The surface this antibody covers is built from two helical stretches and their neighboring loops, where exposed isoleucines and leucines lie among glutamines, with glutamates along one side. It belongs to a protease inhibitor I9 family protein from Sporosarcina, and the binder is an Fv, a pair of heavy and light variable domains. All structures and binding effects here are computed, and none has been tested experimentally.

Target: MKPRITIGSEVDIHTLEFVQVIIEFSTPPAHILMRTSQNISVEEGNERVQKSYEDFQKELSILLKEEGYSYTILHRYTASLNGVAMELQGIAIQQLLSSQVIQGIYPNREMRIPEKPLM

Starting antibody: VH: EVQLVESGAEVKKPGSSVKVSCKASGDTFSLGSLSWVRQAPGQGLEWMGGIFAKLGSTNYAQKFQGRVTITADESTSTAYMELSSLRSEDTAVYYCARQPKYDPSESGGPFGLGVWGQGTTVTVSS VL: QSALTQPASVSGSLGQSVTISCTGSSSDVGGLGFVSWYQQHPGKAPNLMIYDTNRASGVSNRFSGSKSGNTASLTISGLQAEDEADYYCSSYGFNLSYVFGGGTKLTVL

Here is the predicted structure of the unmutated complex.
């Protein structure tokens, strides 16, 4: 049984409008992997992080592109989290619930708030 | 356009198993997100489970967990549903159905079962 | 439970409107689930009419879907003889599972 994906309560999965989200991958950043996994090198950590992104891109093709949904990867994060900032229609987010790479989907608050947040 | 064609009618004895196939055909051969739904005579629709073949992801209704196995072969664009330990109350029409692809030129998005097979009648008699 | 409750039958006269209800939990119907409606004529496979609150491709604008609280509704206006059929609601949710209501037989008088 694969883990359930967390979706932040403010993410609108019914809208036809494009929304911006933060996608957090189940694979942690390399520095976390090195502290929590048995004796992996920085090179092995980076390879696992890179593979998670490649697996994610394959999943996006299967779940979104081939099913007729558009998306844009806006940023890639590898430091404080392993994941991406991404833009897609709210209705497309439910397609991602079948993902084996994604751990969580959260609103991109900087892009959703008219005034700049403290971040 | 995707069409779903199911295998022919089956007559089975209690305690045996049945395996129904569902082949996708048309311009694009993709199973996508495909479900199995049954309907006993005079009764309502009952979801049994589903598969997203390219991900290898399956999900089963609690009622059928342990008796149903759903598989797919993307190379032949065919899904299968096998129901074991058959009883007379398993007499029903078995449908395969899939979520249609999203078409952004149309209003709204698809989350229903928009493409259905013709149904396979399975009769379980003693 | 997560079951969807529909009336067993509804009726209406030619040219009138009828509404079929589908009541469930907040997770199945409220803001979280995706409710769809199907029409089924005798001996035929179901036909998707409404997904969420939108008409499926090719469905007459006489059919409309709505949702309020934990109740989804299918409204058929300008009732015609061919609308006589069984109607099912369903919900698709975060657990990647569907659930169907018990069905409603629509009789056109």
């Amino acid at each position: 049984m694969k883990p359930r994906i967390t979706i932040g309560s403010e993410v609108d999965i019914h809208t036809l409008e494009f929304v911006q989200v933060i996608i957090e991958f189940s694979t942690p950043p390399a520095h976390i992997l090195m502290r929590t996994s048995q004796n992996i090198s920085v090179e092995e950590g980076n390879e696992r992080v890179q593979k998670s992104y490649e697996d994610f891109q394959k999943e996006l093709s299967i779940l979104l592109k081939e099913e007729g949904y558009s998306y844009t990867i806006l940023h890639r994060y590898t430091a404080s989290l392993n994941g991406v900032a991404m833009e897609l229609q709210g209705i497309a987010i439910q397609q991602l619930l079948s993902s084996q790479v994604i751990q969580g989907i959260y609103p991109n608050r900087e892009m959703r708030i008219p005034e700049k947040p403290l971040m | 356009e995707v069409q779903l064609v199911e295998s022919g009618a089956e007559v089975k004895k209690p305690g045996s198993s049945v395996k129904v196939s569902c082949k996708a055909s048309g311009d694009t051969f993709s199973l996508g997100s495909l479900s199995w739904v049954r309907q006993a005579p005079g009764q309502g629709l009952e979801w049994m489970g589903g598969i997203f073949a390219k991900l290898g992801s399956t999900n089963y209704a609690q009622k059928f967990q342990g008796r149903v196995t759903i598989t797919a072969d993307e190379s032949t664009s065919t899904a299968y549903m096998e129901l074991s330990s058959l009883r007379s109350e398993d007499t029903a029409v078995y449908y395969c159905a899939r979520q249609p692809k999203y078409d952004p030129s149309e209003s709204g998005g698809p989350f229903g079962l928009g493409v259905w097979g013709q149904g396979t009648t399975v009769t379980v008699s003693s | 439970q997560s079951a969807l409750t529909q009336p067993a039958s509804v009726s209406g006269s030619l040219g009138q409107s009828v509404t079929i209800s589908c009541t469930g939990s907040s997770s199945d119907v409220g803001g979280l689930g995706f409710v769809s409606w199907y029409q089924q004529h005798p001996g035929k496979a179901p036909n998707l009419m409404i997904y969420d609150t939108n008409r499926a491709s090719g469905v007459s604008n006489r059919f409309s879907g709505s949702k309020s609280g934990n109740t989804a509704s299918l409204t058929i206006s300008g009732l015609q003889a061919e609308d006589e059929a069984d109607y099912y609601c369903s919900s698709y949710g975060f657990n990647l599972s569907y659930v169907f209501g018990g069905g409603t037989k629509l009789t056109v008088l």

Numbering runs sequentially along each chain. Each variant is made from, and compared with, the best design so far, called the template.

## Variant 1: Heavy 30, 102 and 109

The mutations are heavy Ser30 to Lys, Tyr102 to Asn and Gly109 to Met. Ser30 and Gly109 only graze the target, whereas Tyr102, in CDR-H3, lies against target Gly68, Tyr69, Gln89 and Ile91, hydrogen bonding to Gln89 and, backbone to backbone, to Glu67.

The calculation strongly disfavors this variant and finds no reliable pose. Losing the well-connected tyrosine is a plausible cause.

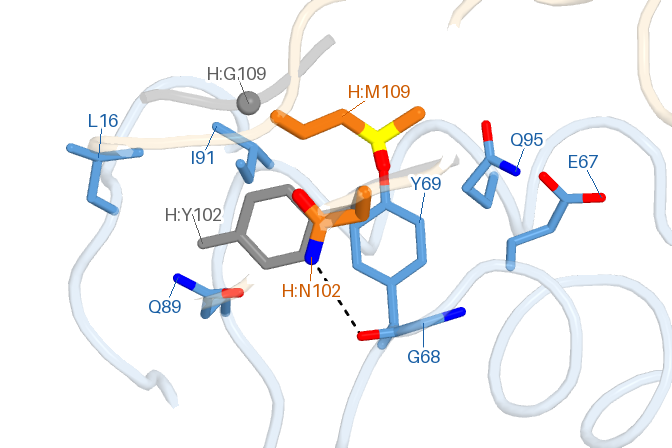
Heavy Tyr102 to Asn and Gly109 to Met, with old side chains gray, new ones orange, and target residues, including Tyr69 and Ile91, blue. Only one of the repeated predictions is pictured each time, with dashes for its possible hydrogen bonds; a bond that most other predictions lack is treated as absent in the text.

## Variant 2: Heavy 57 and 107, light 94

Heavy Ser57 to Thr and Ser107 to Pro change residues without lasting target contacts, while light Phe94 to Leu replaces a ring resting on target Leu97.

By the model, this variant is more likely to bind, and it becomes the template. Heavy Thr57 hydrogen bonds to target Gln100, and light Leu94 reaches target Pro3 as well as Leu97. Either could explain the gain; heavy Pro107 makes no steady contact.

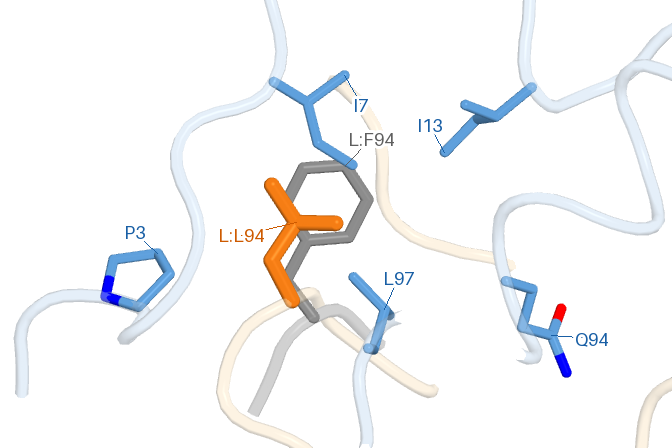
Light Phe94 to Leu beside target Pro3 and Leu97.

## Variant 3: Heavy 101, light 92 and 96

Heavy Lys101 to Ser joins light Tyr92 to Val and Leu96 to Ile. The lysine lies along target Glu67 and hydrogen bonds to the backbone of Glu66; the light residues touch target Gln94 and Leu97, respectively.

The combination is predicted to be very damaging. No dependable pose emerges, perhaps because several supports are disturbed at once.

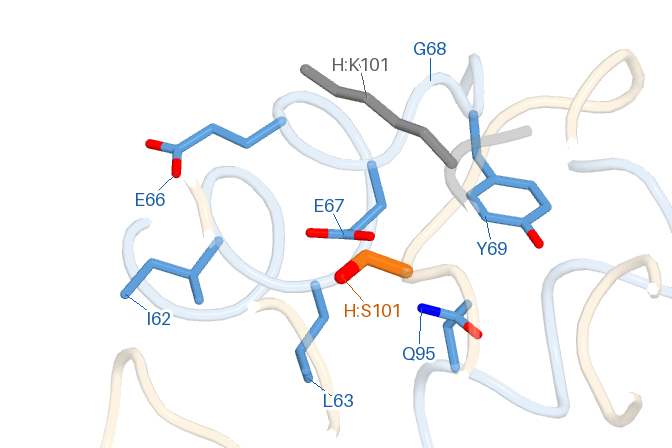
Heavy Lys101 to Ser near target Glu66 and Glu67, with the variant laid onto the template's pose.

## Variant 4: Heavy 102, light 95

Heavy Tyr102 to Val removes the ring lying against target Tyr69, Gln89 and Ile91. Light Asn95 to Leu alters a residue that brushes target Met1 and Pro3.

The model makes this pair much less likely to bind and cannot place the antibody confidently. A short, branched valine probably cannot cover the tyrosine's patch, though the light mutation may contribute.

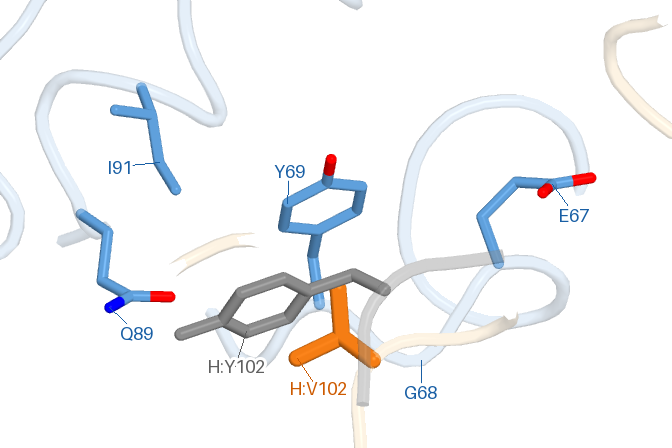
Heavy Tyr102 to Val beside target Tyr69, Gln89 and Ile91.

## Variant 5: Heavy 99, light 92 and 95

Here heavy Gln99 to Ile accompanies light Tyr92 to Leu and Asn95 to Leu. The tyrosine rests on target Gln94, the glutamine skims target Gln94 and Gln95, and the asparagine skims the target's N-terminus.

This set is heavily disfavored by the calculation. Light Leu95 meets target Lys2, but light Leu92 scarcely reaches Gln94 and heavy Ile99 has no steady partner. Light Leu94 and Leu96 also lose target Pro3 and Leu97, respectively, suggesting that CDR-L3 sits less snugly.

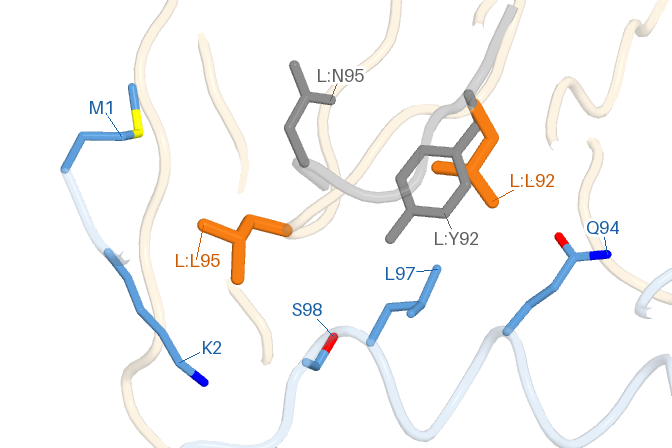
Light Asn95 to Leu and Tyr92 to Leu near target Lys2 and Gln94, with the old binder laid onto the new pose.

## Variant 6: Heavy 104, light 33 and 95

Heavy Pro104 to Leu, light Gly33 to Val and light Asn95 to His replace residues in glancing contact with the target's Gly68, His14 and N-terminus, respectively.

The predicted effect is severely damaging. Yet light Val33 gains a backbone hydrogen bond to target His14, and light His95 settles against target Lys2 and Pro3. The contacts do not explain this result.

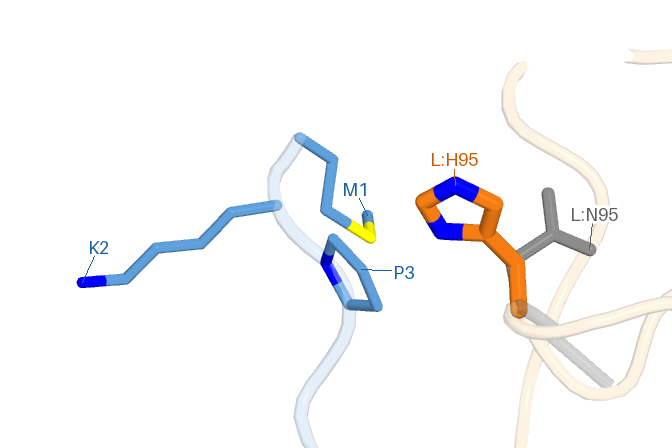
Light Asn95 to His beside target Met1, Lys2 and Pro3.

## Variant 7: Heavy 102, light 96

Heavy Tyr102 to Ala trims the side chain that reaches target Gln89 and Ile91, and light Leu96 to Thr changes a neighbor of target Leu97.

The variant is less likely to bind, by the model. Light Thr96 still touches Leu97, and heavy Ala102 keeps the backbone bond to target Glu67 and the contacts with Gly68 and Tyr69. It loses Gln89 and Ile91, which suggests that the tyrosine's ring and hydroxyl add something its backbone cannot.

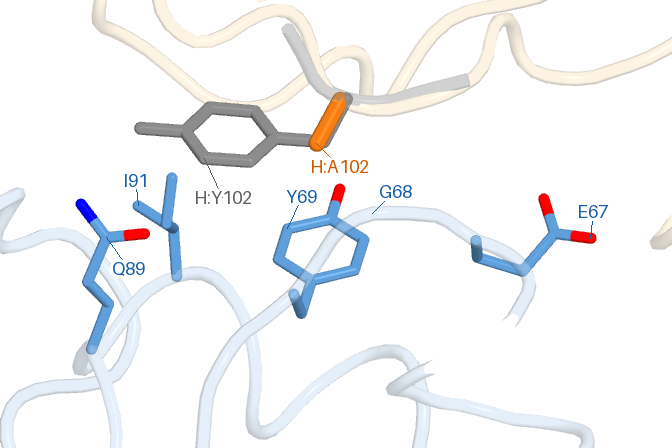
Heavy Tyr102 to Ala near target Glu67, Gln89 and Ile91.

## Variant 8: Heavy 100 and 109, light 33

The mutations are heavy Pro100 to Leu, heavy Gly109 to Ala and light Gly33 to Leu. Neither heavy residue holds a contact in the template, and the light glycine just grazes target His14.

The calculation favors this variant, making it the template. Heavy Ala109 now sits on target Ile91 and light Leu33 on His14, while heavy Leu100 makes no lasting contact. Elsewhere, heavy Leu55 gains a backbone hydrogen bond to target Gln100, though the light chain gives up contacts with target Ile13 and a hydrogen bond to His14. Added nonpolar packing where glycines stood may outweigh those losses.

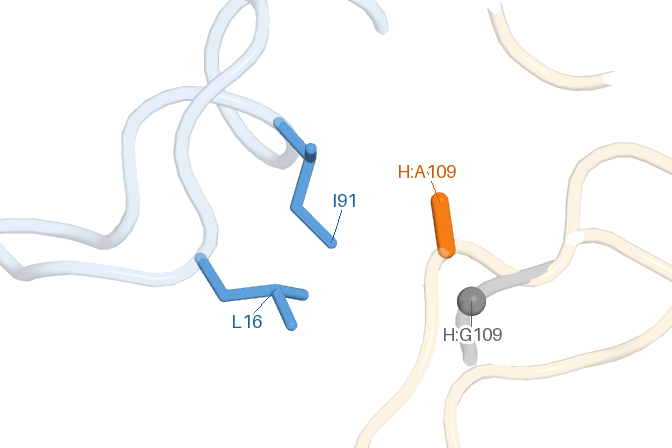
Heavy Gly109 to Ala beside target Leu16 and Ile91.

## Variant 9: Heavy 57, 101 and 108

Heavy Thr57 to Ser, Lys101 to Arg and Gly108 to Leu come together. The threonine touches target Ser98 and bonds to its backbone, the lysine engages target Glu66 and Glu67, and the glycine brushes target Leu16.

These changes are predicted to be damaging. Heavy Ser57 lacks the hydrogen bond, Arg101 hardly reaches the target, and heavy Arg98 loses its salt bridge to Glu67, although heavy Lys54 gains one. Even conservative swaps can apparently upset polar contacts that depend on geometry.

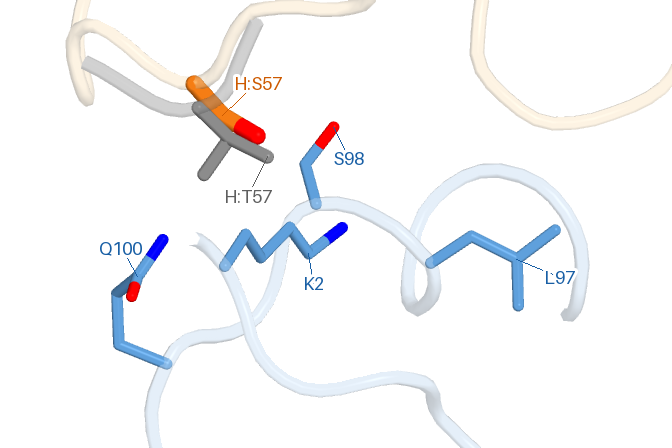
Heavy Thr57 to Ser near target Ser98 and Gln100.

## Variant 10: Heavy 54 and 55

In CDR-H2, heavy Lys54 to Gly removes a side chain that touches target Ile62 and forms a salt bridge with Glu66. Heavy Leu55 to Val shortens one lying across target Glu59, Ile62 and Leu63.

The pair is predicted to be advantageous and is carried into the template. Heavy Val55 retains Ile62, Leu63 and the backbone bond to target Gln100, and now also packs against that glutamine, to which heavy Thr57 regains a hydrogen bond. Smaller residues may let the loop fit better here, and the salt bridge seems dispensable.

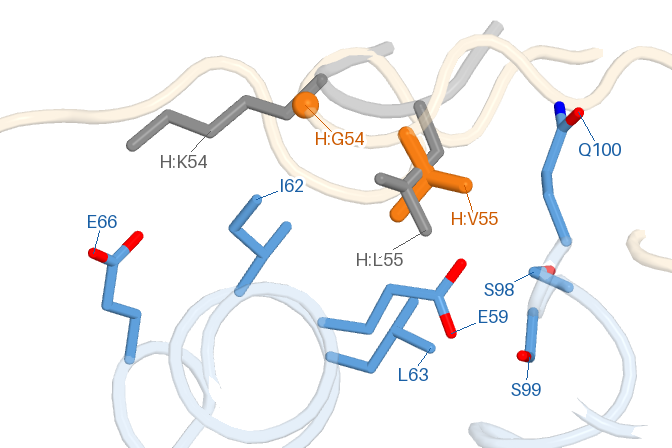
Heavy Leu55 to Val and Lys54 to Gly near target Ile62, Glu66 and Gln100.

## Variant 11: Heavy 109, light 34

Heavy Ala109 to Lys and light Phe34 to Asn replace two residues touching target Ile91; the phenylalanine also meets target His14.

The swap is predicted to be tolerated, with about no change, so the template stays. Heavy Lys109 keeps Ile91 and bonds to the His14 backbone, while light Asn34 bonds to target Gln94. New hydrogen bonds may offset the lost aromatic packing.

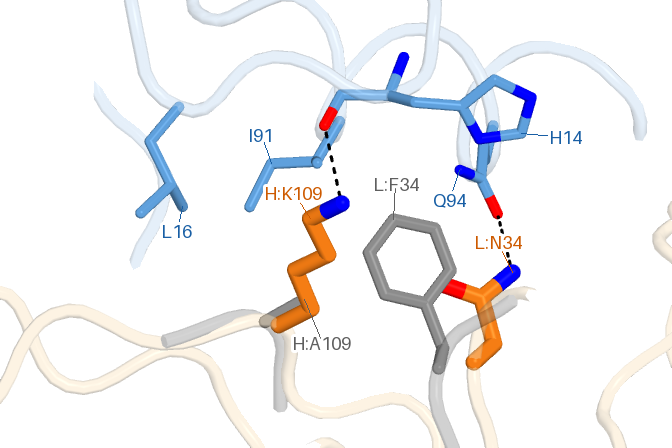
Light Phe34 to Asn and heavy Ala109 to Lys near target His14, Ile91 and Gln94.

## Variant 12: Heavy 102, 108 and 109

Heavy Tyr102 to Ser, Gly108 to Leu and Ala109 to Val all fall in CDR-H3. The tyrosine and alanine share target Ile91, and the glycine skims target Leu16.

By the model, binding is far less likely, and no trustworthy pose results. This fits the earlier tyrosine replacements, although crowding from the other mutations remains possible.

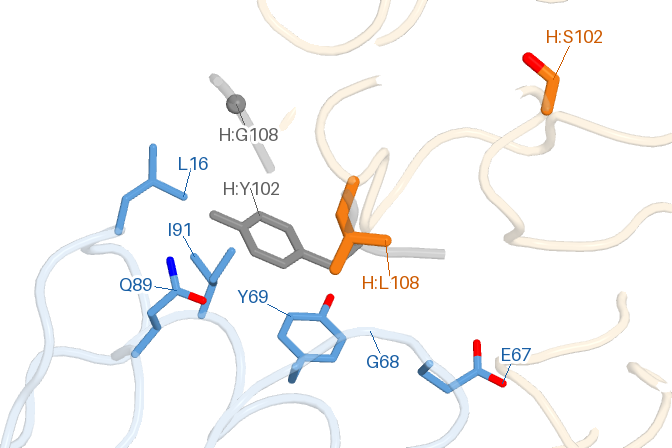
Heavy Tyr102 to Ser and Gly108 to Leu near target Leu16, Tyr69 and Ile91, with the variant laid onto the template's pose.

## Variant 13: Heavy 52 and 109, light 34

Heavy Phe52 to Gly removes a ring touching target Ile62, Leu63, Glu67 and Ser98. Heavy Ala109 to Phe and light Phe34 to Leu alter the packing around target Ile91.

The calculation sharply disfavors the variant, leaving its pose uncertain. Since the other two positions accepted changes in variant 11, losing heavy Phe52 is the leading suspect, though a rigid ring at heavy 109 may also fit poorly.

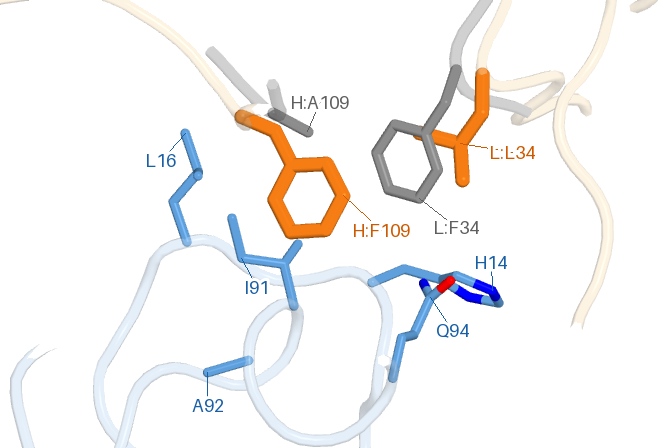
Heavy Ala109 to Phe and light Phe34 to Leu near target His14 and Ile91, with the variant laid onto the template's pose.

## Variant 14: Heavy 55, 57 and 108

This variant combines heavy Val55 to Tyr, Thr57 to Ala and Gly108 to Lys. The valine and threonine both engage target Gln100, the threonine also holds target Lys2 and Ser98, and the glycine borders target Leu16.

The mutations are predicted to be highly damaging. Heavy Tyr55 gains a hydrogen bond to target Glu59, but Ala57 has no hydroxyl to make the threonine's bonds. Heavy Arg98 and Tyr102 both lose their bonds to target Glu67, hinting that the disturbance spreads across loops.

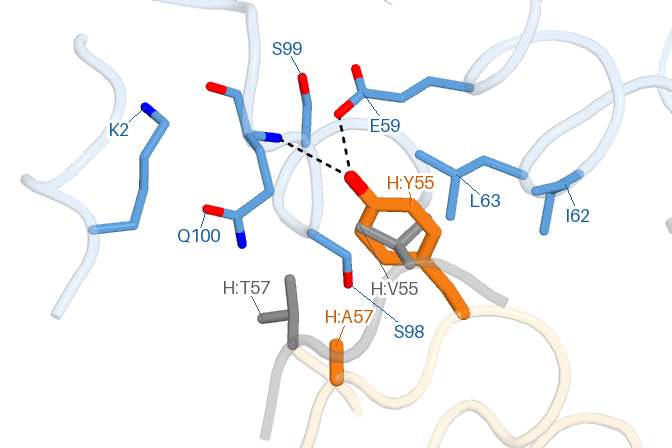
Heavy Val55 to Tyr and Thr57 to Ala near target Glu59, Ser98 and Gln100.

## Variant 15: Heavy 52, 55 and 110

Heavy Phe52 to Met and Val55 to Leu change the residues covering target Ile62 and Leu63. Heavy Pro110 to Leu changes one that grazes target Tyr69 and Ile91.

The model finds this variant much less likely to bind. Heavy Met52 and Leu55 still cover the hydrophobic pair but stop packing against target Glu67 and Gln100, respectively, and heavy Ala109 loses Ile91. Shape probably matters beyond hydrophobicity, and removing the proline may loosen CDR-H3.

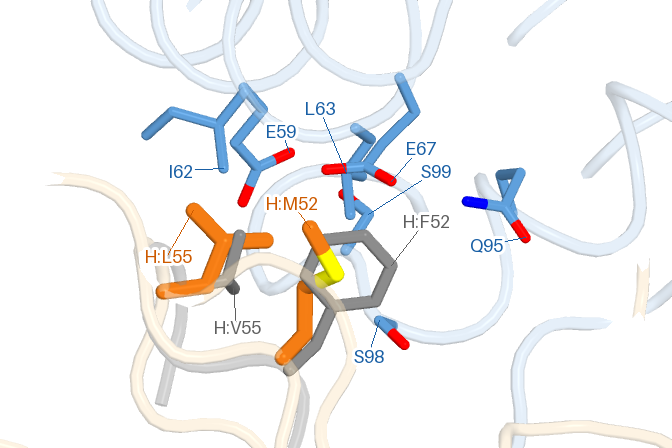
Heavy Val55 to Leu and Phe52 to Met near target Ile62, Leu63 and Glu67.

## What the target wants

The best design is variant 10, predicted to be far more likely to bind than the start. It carries heavy Gly54, Val55, Thr57, Leu100, Pro107 and Ala109, with light Leu33 and Leu94.

Final antibody: VH: EVQLVESGAEVKKPGSSVKVSCKASGDTFSLGSLSWVRQAPGQGLEWMGGIFAGVGTTNYAQKFQGRVTITADESTSTAYMELSSLRSEDTAVYYCARQLKYDPSEPGAPFGLGVWGQGTTVTVSS VL: QSALTQPASVSGSLGQSVTISCTGSSSDVGGLLFVSWYQQHPGKAPNLMIYDTNRASGVSNRFSGSKSGNTASLTISGLQAEDEADYYCSSYGLNLSYVFGGGTKLTVL

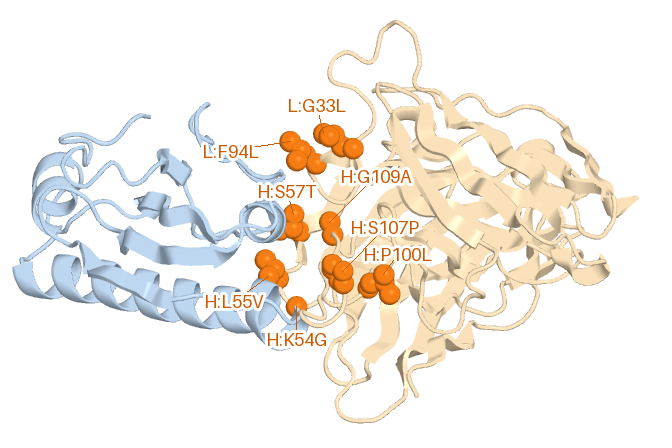
The final complex, with the target pale blue, the binder pale orange and side chains that differ from the start as orange spheres.

The predictions favor two aromatic anchors: heavy Phe52 on target Ile62 and Leu63, and heavy Tyr102 reaching from the target's Glu67 backbone to Gln89 and Ile91. Near target Ser98 and Gln100, they favor a compact hydrophobic residue at heavy 55 and a hydrogen-bonding threonine at heavy 57. Heavy Arg98 and Lys101 supply positive charge beside target Glu67.

Nonpolar side chains complete the modeled interface: heavy Ala109 and Phe111 on target Ile91, light Leu33 and Phe34 on target His14, and light Leu94 on target Ile13, Gln94 and Leu97. Heavy 109 and light 34 also tolerate a polar pair that makes hydrogen bonds.

Because mutations came in groups, individual roles remain inferences. Still, the predictions argue against shrinking either anchor or light Tyr92, enlarging heavy Val55 or Gly108, and replacing heavy Thr57, heavy Lys101 or light Asn95.